# Designing an antibody Fv against an intracellular sulfur oxidation protein

The target, an intracellular sulfur oxidation protein (residues carry no prefix): MSTLLLITSAPTSIHAWHALGLAQALKSKNEDFRVFFYQDGVQVANDFQWVPDDQRNLTHEWQKLSIRLPVCVSAALARGITDAENASRHQLSHHNLANNFELVGLGELADAVQSASRLLQF

The starting Fv (heavy chain H: and light chain L:, each numbered sequentially): VH: QVQLVQSGAEVKKPGASVKVSCKASGYISKYDSMHWVRQAPGQGLEWMGRILISDGKVKYAPRLQDRVTMTRDTSTSTVYMELSSLRSEDTAVYYCARRDDEFLDGLDVWGQGTTVTVSS VL: DVVMTQSPLSLPVTLGQPASISCKSSQSLLLINIPTLLNWFQQRPGQSPRRLIYKASNRSSGVPDRFSGSGSGTDFTLKISRVEAEDVGVYYCMQDLKFPFTFGQGTRLEIK

Computed backbone of the complex, before any changes:
Amino acid sequence: MSTLLLITSAPTSIHAWHALGLAQALKSKNEDFRVFFYQDGVQVANDFQWVPDDQRNLTHEWQKLSIRLPVCVSAALARGITDAENASRHQLSHHNLANNFELVGLGELADAVQSASRLLQF
Amino acid sequence: QVQLVQSGAEVKKPGASVKVSCKASGYISKYDSMHWVRQAPGQGLEWMGRILISDGKVKYAPRLQDRVTMTRDTSTSTVYMELSSLRSEDTAVYYCARRDDEFLDGLDVWGQGTTVTVSS
Amino acid sequence: DVVMTQSPLSLPVTLGQPASISCKSSQSLLLINIPTLLNWFQQRPGQSPRRLIYKASNRSSGVPDRFSGSGSGTDFTLKISRVEAEDVGVYYCMQDLKFPFTFGQGTRLEIK
């Protein structure tokens, strides 16, 4: 039984934090799960997002999980999130993909949705 | 901007193998996949499988999975399809086609086709 | 396997008149957050297939606006508003959502 966590809510949404909480619980129980960041959820991969020192940083919390963090490349580019290769390819002055996040194509999401026993959207 | 150029026609005997090449000119994204589709004379189109450009992972049509092998050579921008244990019903035109997996814009570029004839 | 069924299989049309081709899938092509991966191809005599429509309704670059695609779920339609002589050929629908990817049987369009 495999679970896909599809995160479509921005980091400012409580739903994005619920997704993290569930991922942490699934990992602690050694359950089979995957995550995929799509739509506004890709904003979690923005390395330039500032958070006050006395508050939790959702990007850093995902990085602590030491799991694959796939991010839809087309959704990321549309929202100003790039790695060095894509910034150069599209003649952008900067790149901002946070460490451990990986830009992937929508083909990977389509495959993941079909292979998962359970899909939970946030 | 992308063109796919396939190797030339092949004539084979039953039981032999054939390896068809498909060379891309222009930009091929690491997010793309290359697909093979065949068409027997007077018949429709049959999807055979695909290979991911990024890591070479394959998915084959179940009817062909025991006989088909797809590989890629990123240094030459070339993909290969090899079909073994050929039968007369494998006589067909074999096409390669690119799928843009970044956006899922399916099979937007096609090769010219390679005719493979299997006859005794 | 998802079976794609086209109708009609043979479509004689008078020049300048509209044409319509139906494609039905044996399983729904709706998946949450995934575009409808239904494509239409044209194959002129002696040529490779050419993509006309992708994601059910998006026209490919260079395809005349007399071609349009519509539908969702299991029922899809390709329409040609005014058939021209250059439209002669075989038309295929294809789904590329669920492995193995599958084509319809083809619809031969002819000028009568």

All structures and binding effects here are predicted by computation, not measured in a laboratory.

## The heavy-chain loops and the edges of the site

Round 1 makes H:K30N/L:K98S, which is predicted to be harmful. In CDR-H1, H:K30 forms a salt bridge with target E85, whereas neutral asparagine offers a hydrogen bond. In CDR-L3, L:K98 rests against target Q114, which the short serine hardly reaches. Either change could account for the result, and the starting design remains the baseline.

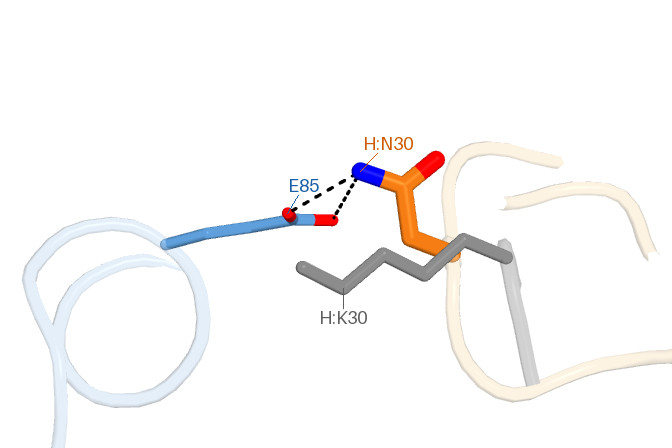
H:K30N beside target E85, with the old side chain gray, the new one orange and the target blue. Throughout, dashed lines are the polar contacts of just the one model drawn; the text follows the consensus of the predictions, so the two can differ.

In round 2, H:E102I/H:F103D is computed to be favorable. Within CDR-H3, isoleucine gives up a salt bridge to R89 but stays against V73 and gains a backbone hydrogen bond with L106. Next door, aspartate hydrogen-bonds to S74, where phenylalanine merely leaned; a polar partner plausibly suits that hydroxyl better. L:P35 also meets L106. Both substitutions enter the baseline.

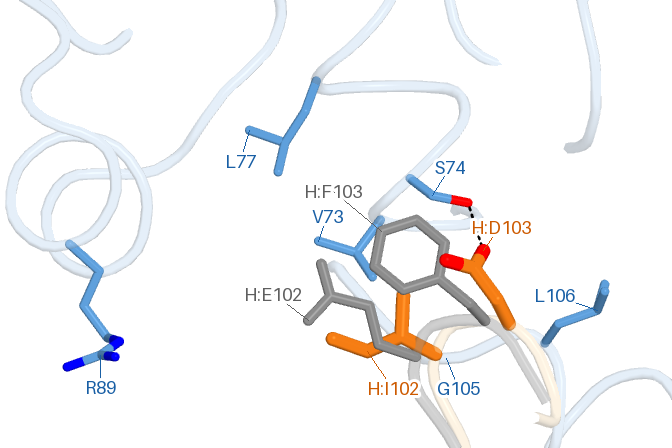
H:E102I/H:F103D with target V73, S74, R89 and L106.

Round 3, H:Y27N/H:I102L, is expected to hurt. H:Y27 lies against R89 and hydrogen-bonds to it, while the smaller asparagine finds no lasting partner. Leucine preserves the contacts of H:I102, although L:P35 leaves L106. The lost R89 interaction is a reasonable suspect, but the pair does not isolate it.

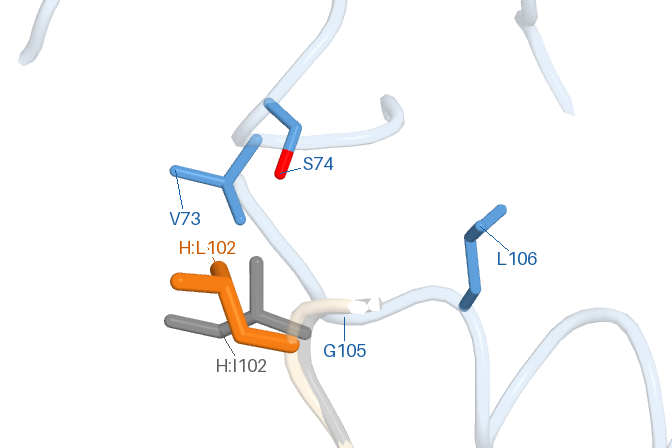
H:I102L among target V73, S74, G105 and L106.

With H:I102L/H:D103T in round 4, the Fv is less likely to bind, by the model. Leucine still touches V73 but this time lacks the backbone bond to L106. Threonine loses the hydrogen bond to S74 and only grazes L106, suggesting that polarity alone may not reproduce what aspartate does.

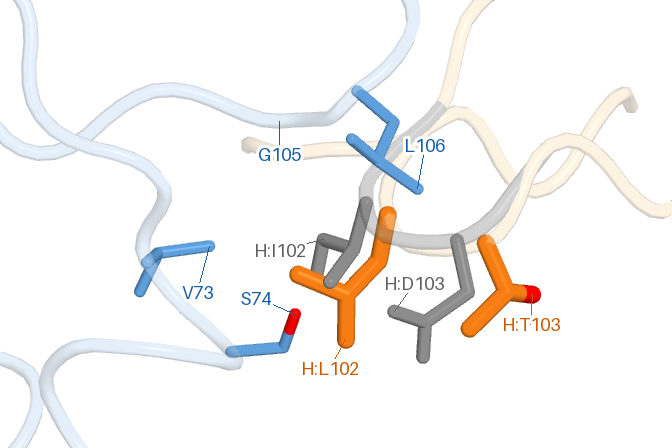
H:I102L/H:D103T near target V73, S74 and L106.

Round 5 brings H:Y27E/H:L104N, predicted to be very harmful. The baseline sets H:Y27 against R89 and H:L104 against the helical residues L106 and G107. The variant cannot be placed reliably, so its contacts are unknown. Putting a polar amide on that nonpolar patch is one plausible cost.

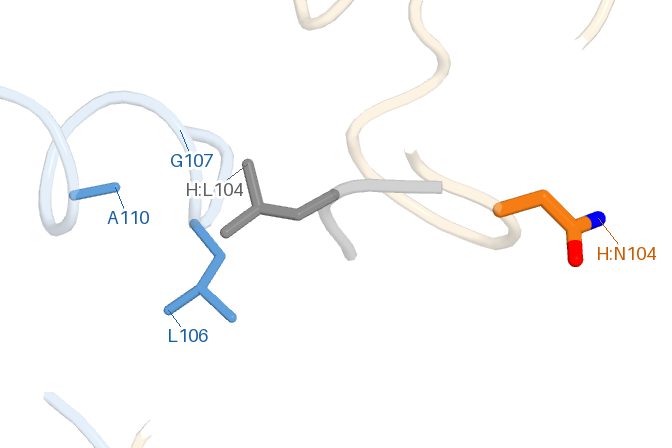
H:L104N, laid onto the baseline pose, near target L106, G107 and A110.

H:Y31I/H:R99E, in round 6, is computed to be strongly unfavorable. H:Y31 nestles against V73 and V104 and hydrogen-bonds to N86 and the L103 backbone, whereas H:R99 only brushes G107. No dependable complex emerges for the variant. Losing the tyrosine may matter, as may reversing a charge at the base of CDR-H3.

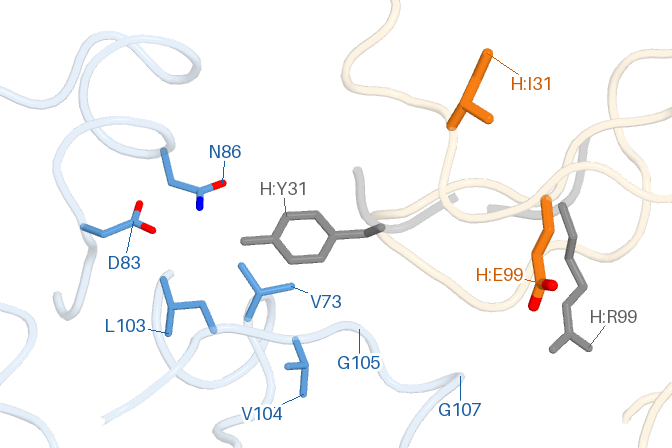
H:Y31I/H:R99E, laid onto the baseline pose, with target V73, N86, L103, V104 and G107.

Round 7 exchanges aromatics with H:Y27W/H:Y31F and is expected to hurt. Tryptophan fails to hold the contact with R89. Phenylalanine sits against V73, L103 and V104 but, lacking a hydroxyl, loses the hydrogen bonds to N86 and L103. Even a conservative substitution can remove a residue's polar role.

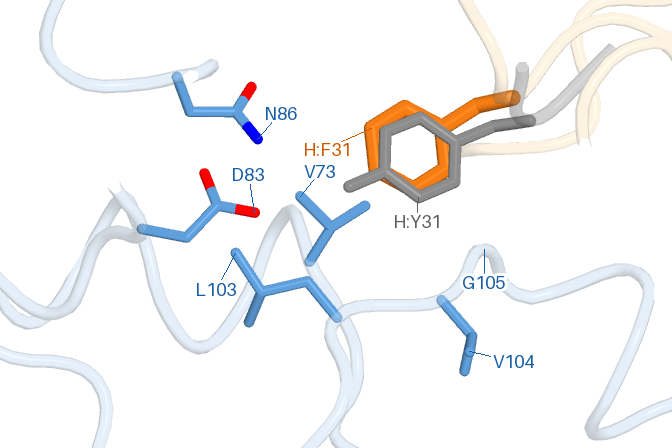
H:Y31F among target V73, N86, L103 and V104.

In round 8, H:Y27W/H:D101H is predicted to be harmful. Tryptophan now reaches R89, though without tyrosine's hydrogen bond. Histidine retains the bonds from H:D101 to L106 and G107, understandably, since they run from backbone to backbone. Farther away, L:N33 loses touch with Y38. The round 2 design is still the baseline.

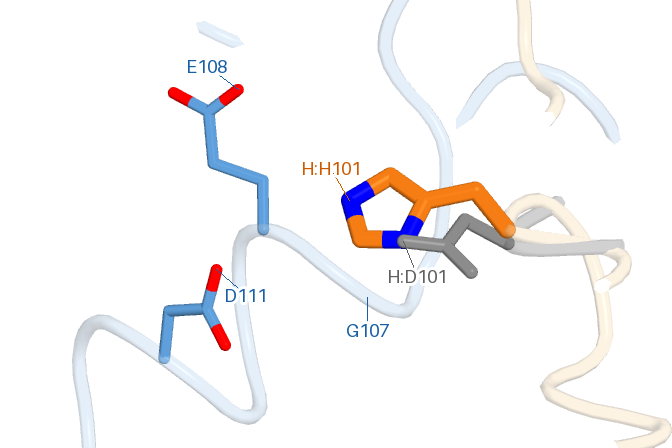
H:D101H beside target G107, E108 and D111.

## The light-chain loops near V113 and Q114

Round 9, L:I32L/L:F99T, is predicted to be harmless but no improvement. L:I32 only skims L119 and Q121, while leucine settles among nonpolar L6, V113 and L119. Threonine trades the ring's contacts with D111 and Q114 for a further hydrogen bond to Q114, keeping the backbone bond. H:K59 gains a salt bridge to D111, and L:P35 leaves L106. Gains and losses may cancel, and the baseline is unchanged.

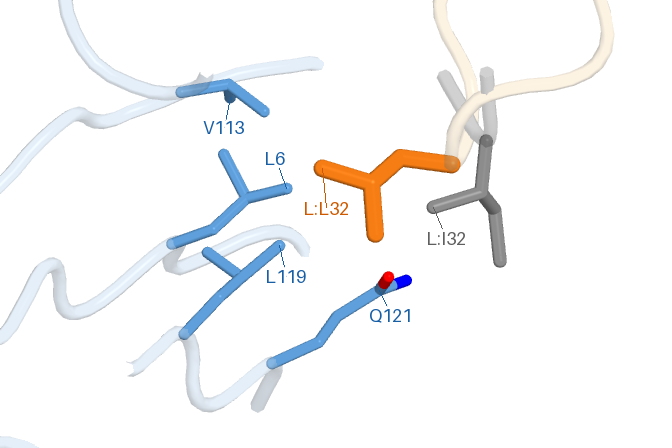
L:I32L among target L6, V113, L119 and Q121.

## CDR-H3 and its neighbors along the L106 helix

Round 10 introduces H:R50N/H:L104Y, computed to be unfavorable. In CDR-H2, asparagine cannot replace the salt bridge from H:R50 to D111. Tyrosine touches L106 but no longer G107. Although H:D101 gains contact with G105, it and H:I102 lose their backbone bonds to the target, perhaps because the bulky ring displaces the loop.

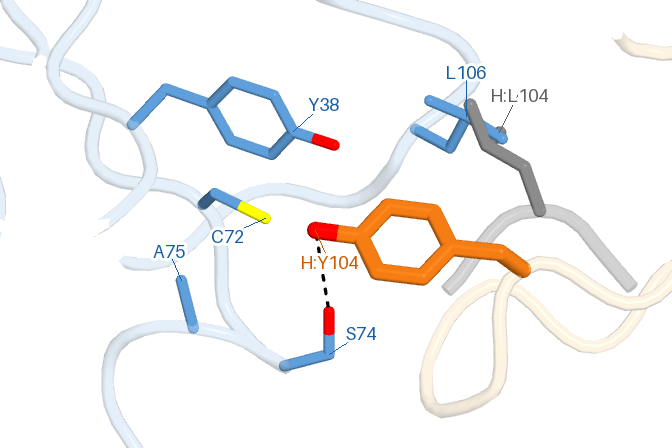
H:L104Y, with the old binder laid onto the new pose, near target Y38, S74 and L106.

After H:I102Y/L:L31W in round 11, binding is less likely, by the model. Tyrosine spreads across V73, S74 and L77 but forfeits the backbone bond to L106, and L:P35 also loses L106. Tryptophan touches V113 just as L:L31 does. Broader contact apparently does not make up for what is lost.

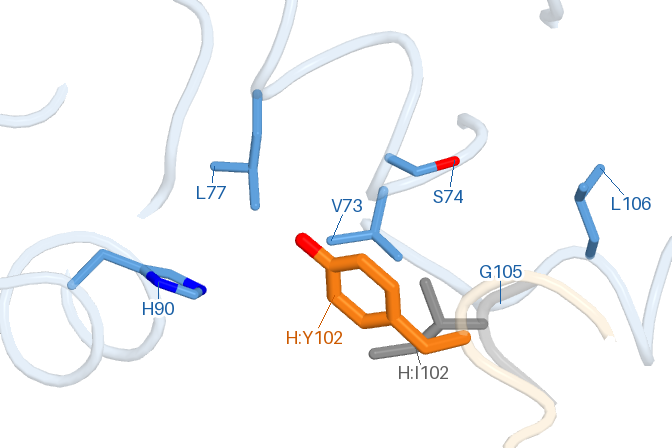
H:I102Y with target V73, S74, L77 and L106.

Round 12, H:D101P/H:I102L, is expected to hurt badly. Both baseline residues bond to the target through their backbones, and the variant yields no trustworthy arrangement to compare. Proline has no amide hydrogen and restricts backbone shape, so it may disrupt the pairing with L106 and G107.

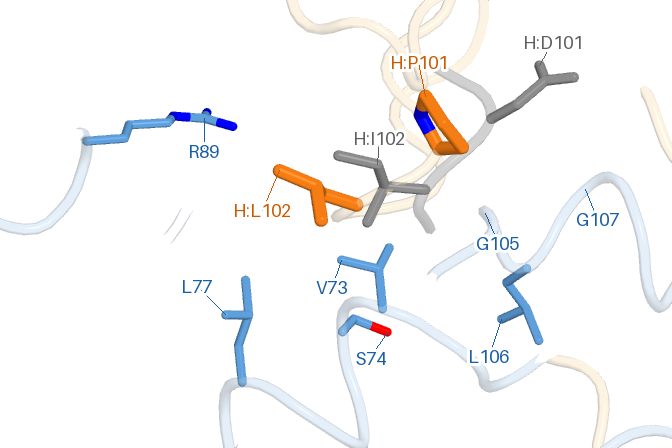
H:D101P/H:I102L with target V73, L106 and G107.

In round 13, H:D101S/H:L104I is computed to be unfavorable. Serine keeps the backbone bond to L106 but loses its hold on G107, and L:N33 parts from Y38. Isoleucine covers L106 and G107 as leucine does. Side chains may therefore influence backbone bonding indirectly, through the shape of the loop.

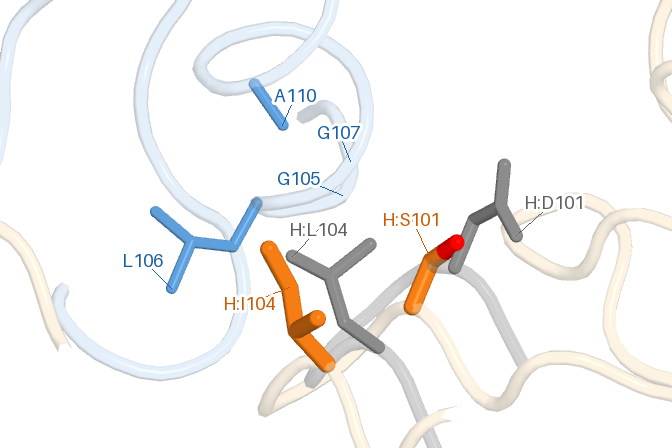
H:D101S/H:L104I beside target G105, L106, G107 and A110.

H:R50F/H:I102L, in round 14, is predicted to be harmful. Phenylalanine loses the salt bridge to D111 and makes no stable contact, although H:K59 picks up that acid. Leucine touches V73 and S74 without the backbone bond to L106. H:L104 also slips from G107, and L:P35 from L106. Nothing from rounds 10 to 14 is carried forward.

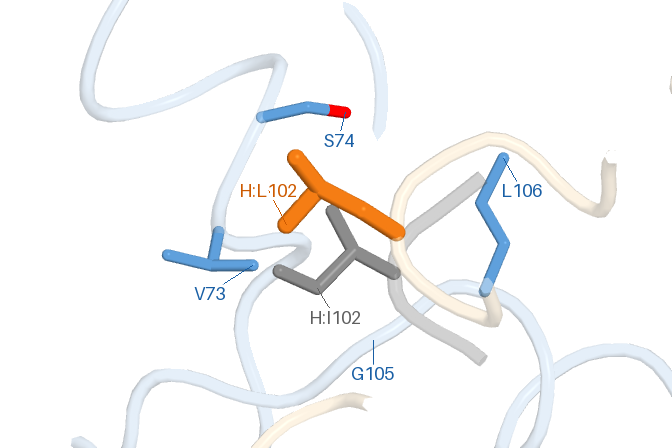
H:I102L near target V73, S74, G105 and L106.

## CDR-L1, CDR-L3 and the tip of CDR-H3

Round 15 makes L:I34L/L:K98L, which is predicted to be helpful. L:L34 keeps contact with L109 and A110 and also reaches L106, while L:I32 settles against L119. L:L98 only grazes Q114, like the baseline lysine. The contacts suggest a better hydrophobic fit for CDR-L1, though neither substitution is tested alone. Both join the baseline.

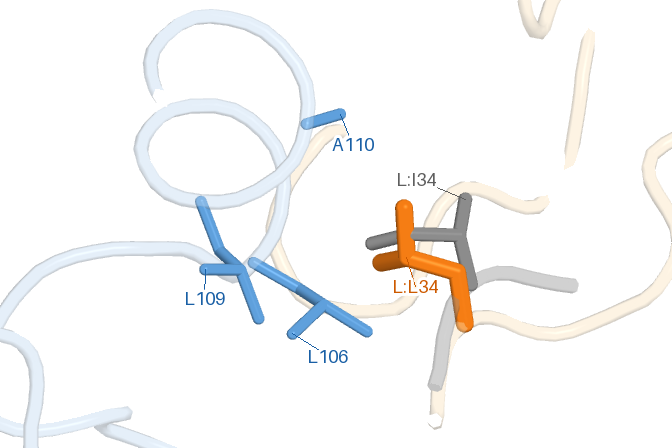
L:I34L against target L106, L109 and A110.

In round 16, H:I102E/L:F99T is expected to help. The restored glutamate recovers its salt bridge to R89 while keeping the V73 contact and the L106 backbone bond, which it lacks in the starting design. Threonine retains the backbone bond to Q114 and replaces ring contact with another hydrogen bond. H:K59 pairs with D111, and H:Y31 gains contact with R89 and a bond to the L103 backbone, although H:Y27 loses its bond to R89. Both substitutions are kept. Glutamate's return hints that round 2 owes more to H:F103D, without proving it.

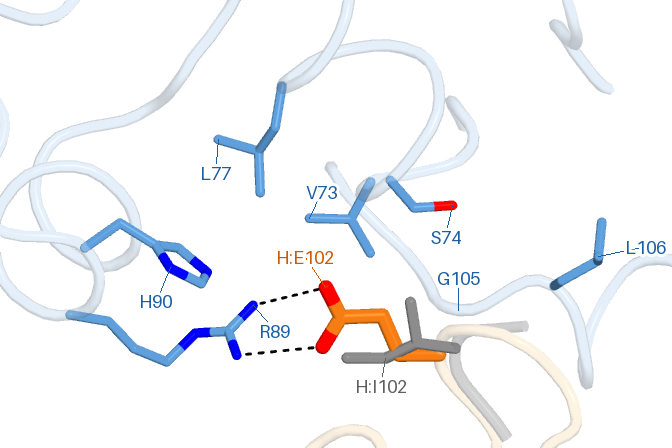
H:I102E with target V73, R89 and L106.

## The whole interface

The best design comes from round 16 and differs from the start by H:F103D/L:I34L/L:K98L/L:F99T. By the model, it is far more likely to bind than the starting Fv, and its interface is predicted with confidence.

Its sequence: VH: QVQLVQSGAEVKKPGASVKVSCKASGYISKYDSMHWVRQAPGQGLEWMGRILISDGKVKYAPRLQDRVTMTRDTSTSTVYMELSSLRSEDTAVYYCARRDDEDLDGLDVWGQGTTVTVSS VL: DVVMTQSPLSLPVTLGQPASISCKSSQSLLLINLPTLLNWFQQRPGQSPRRLIYKASNRSSGVPDRFSGSGSGTDFTLKISRVEAEDVGVYYCMQDLLTPFTFGQGTRLEIK

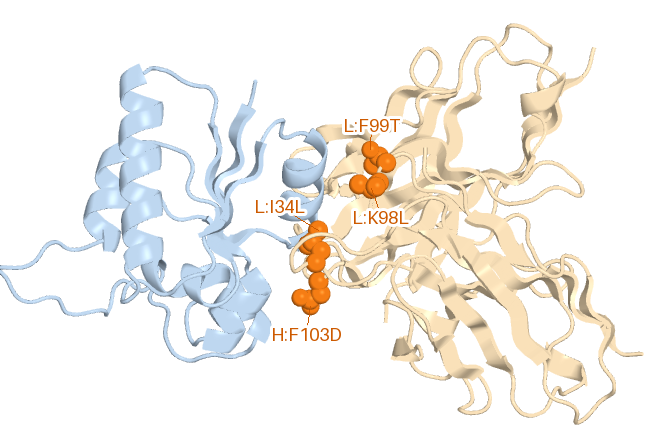
The final complex, with the target pale blue, the binder pale orange and side chains that differ from the start as orange spheres.

The predictions favor a CDR-H3 whose backbone at H:D101 and H:E102 pairs with target L106 and G107, with H:L104 alongside. Around this core, they favor matched polar partners: H:E102 for R89, H:D103 for S74, H:K30 for E85, and H:R50 and H:K59 for D111. Tyrosine is preferred at H:27 and at H:31, where it supplies both ring contact and hydrogen bonds. On the light chain, aliphatic residues at L:31, L:32 and L:34 suit the surface of L109, A110, V113 and L119, while L:T99 offers Q114 a polar partner.

Because the substitutions come in pairs, the cautions are inferences. The predictions argue against proline at H:101, a polar or bulky residue at H:104, leucine or tyrosine at H:102, and removing the CDR-H1 tyrosines discussed here or the positive charges facing E85 and D111.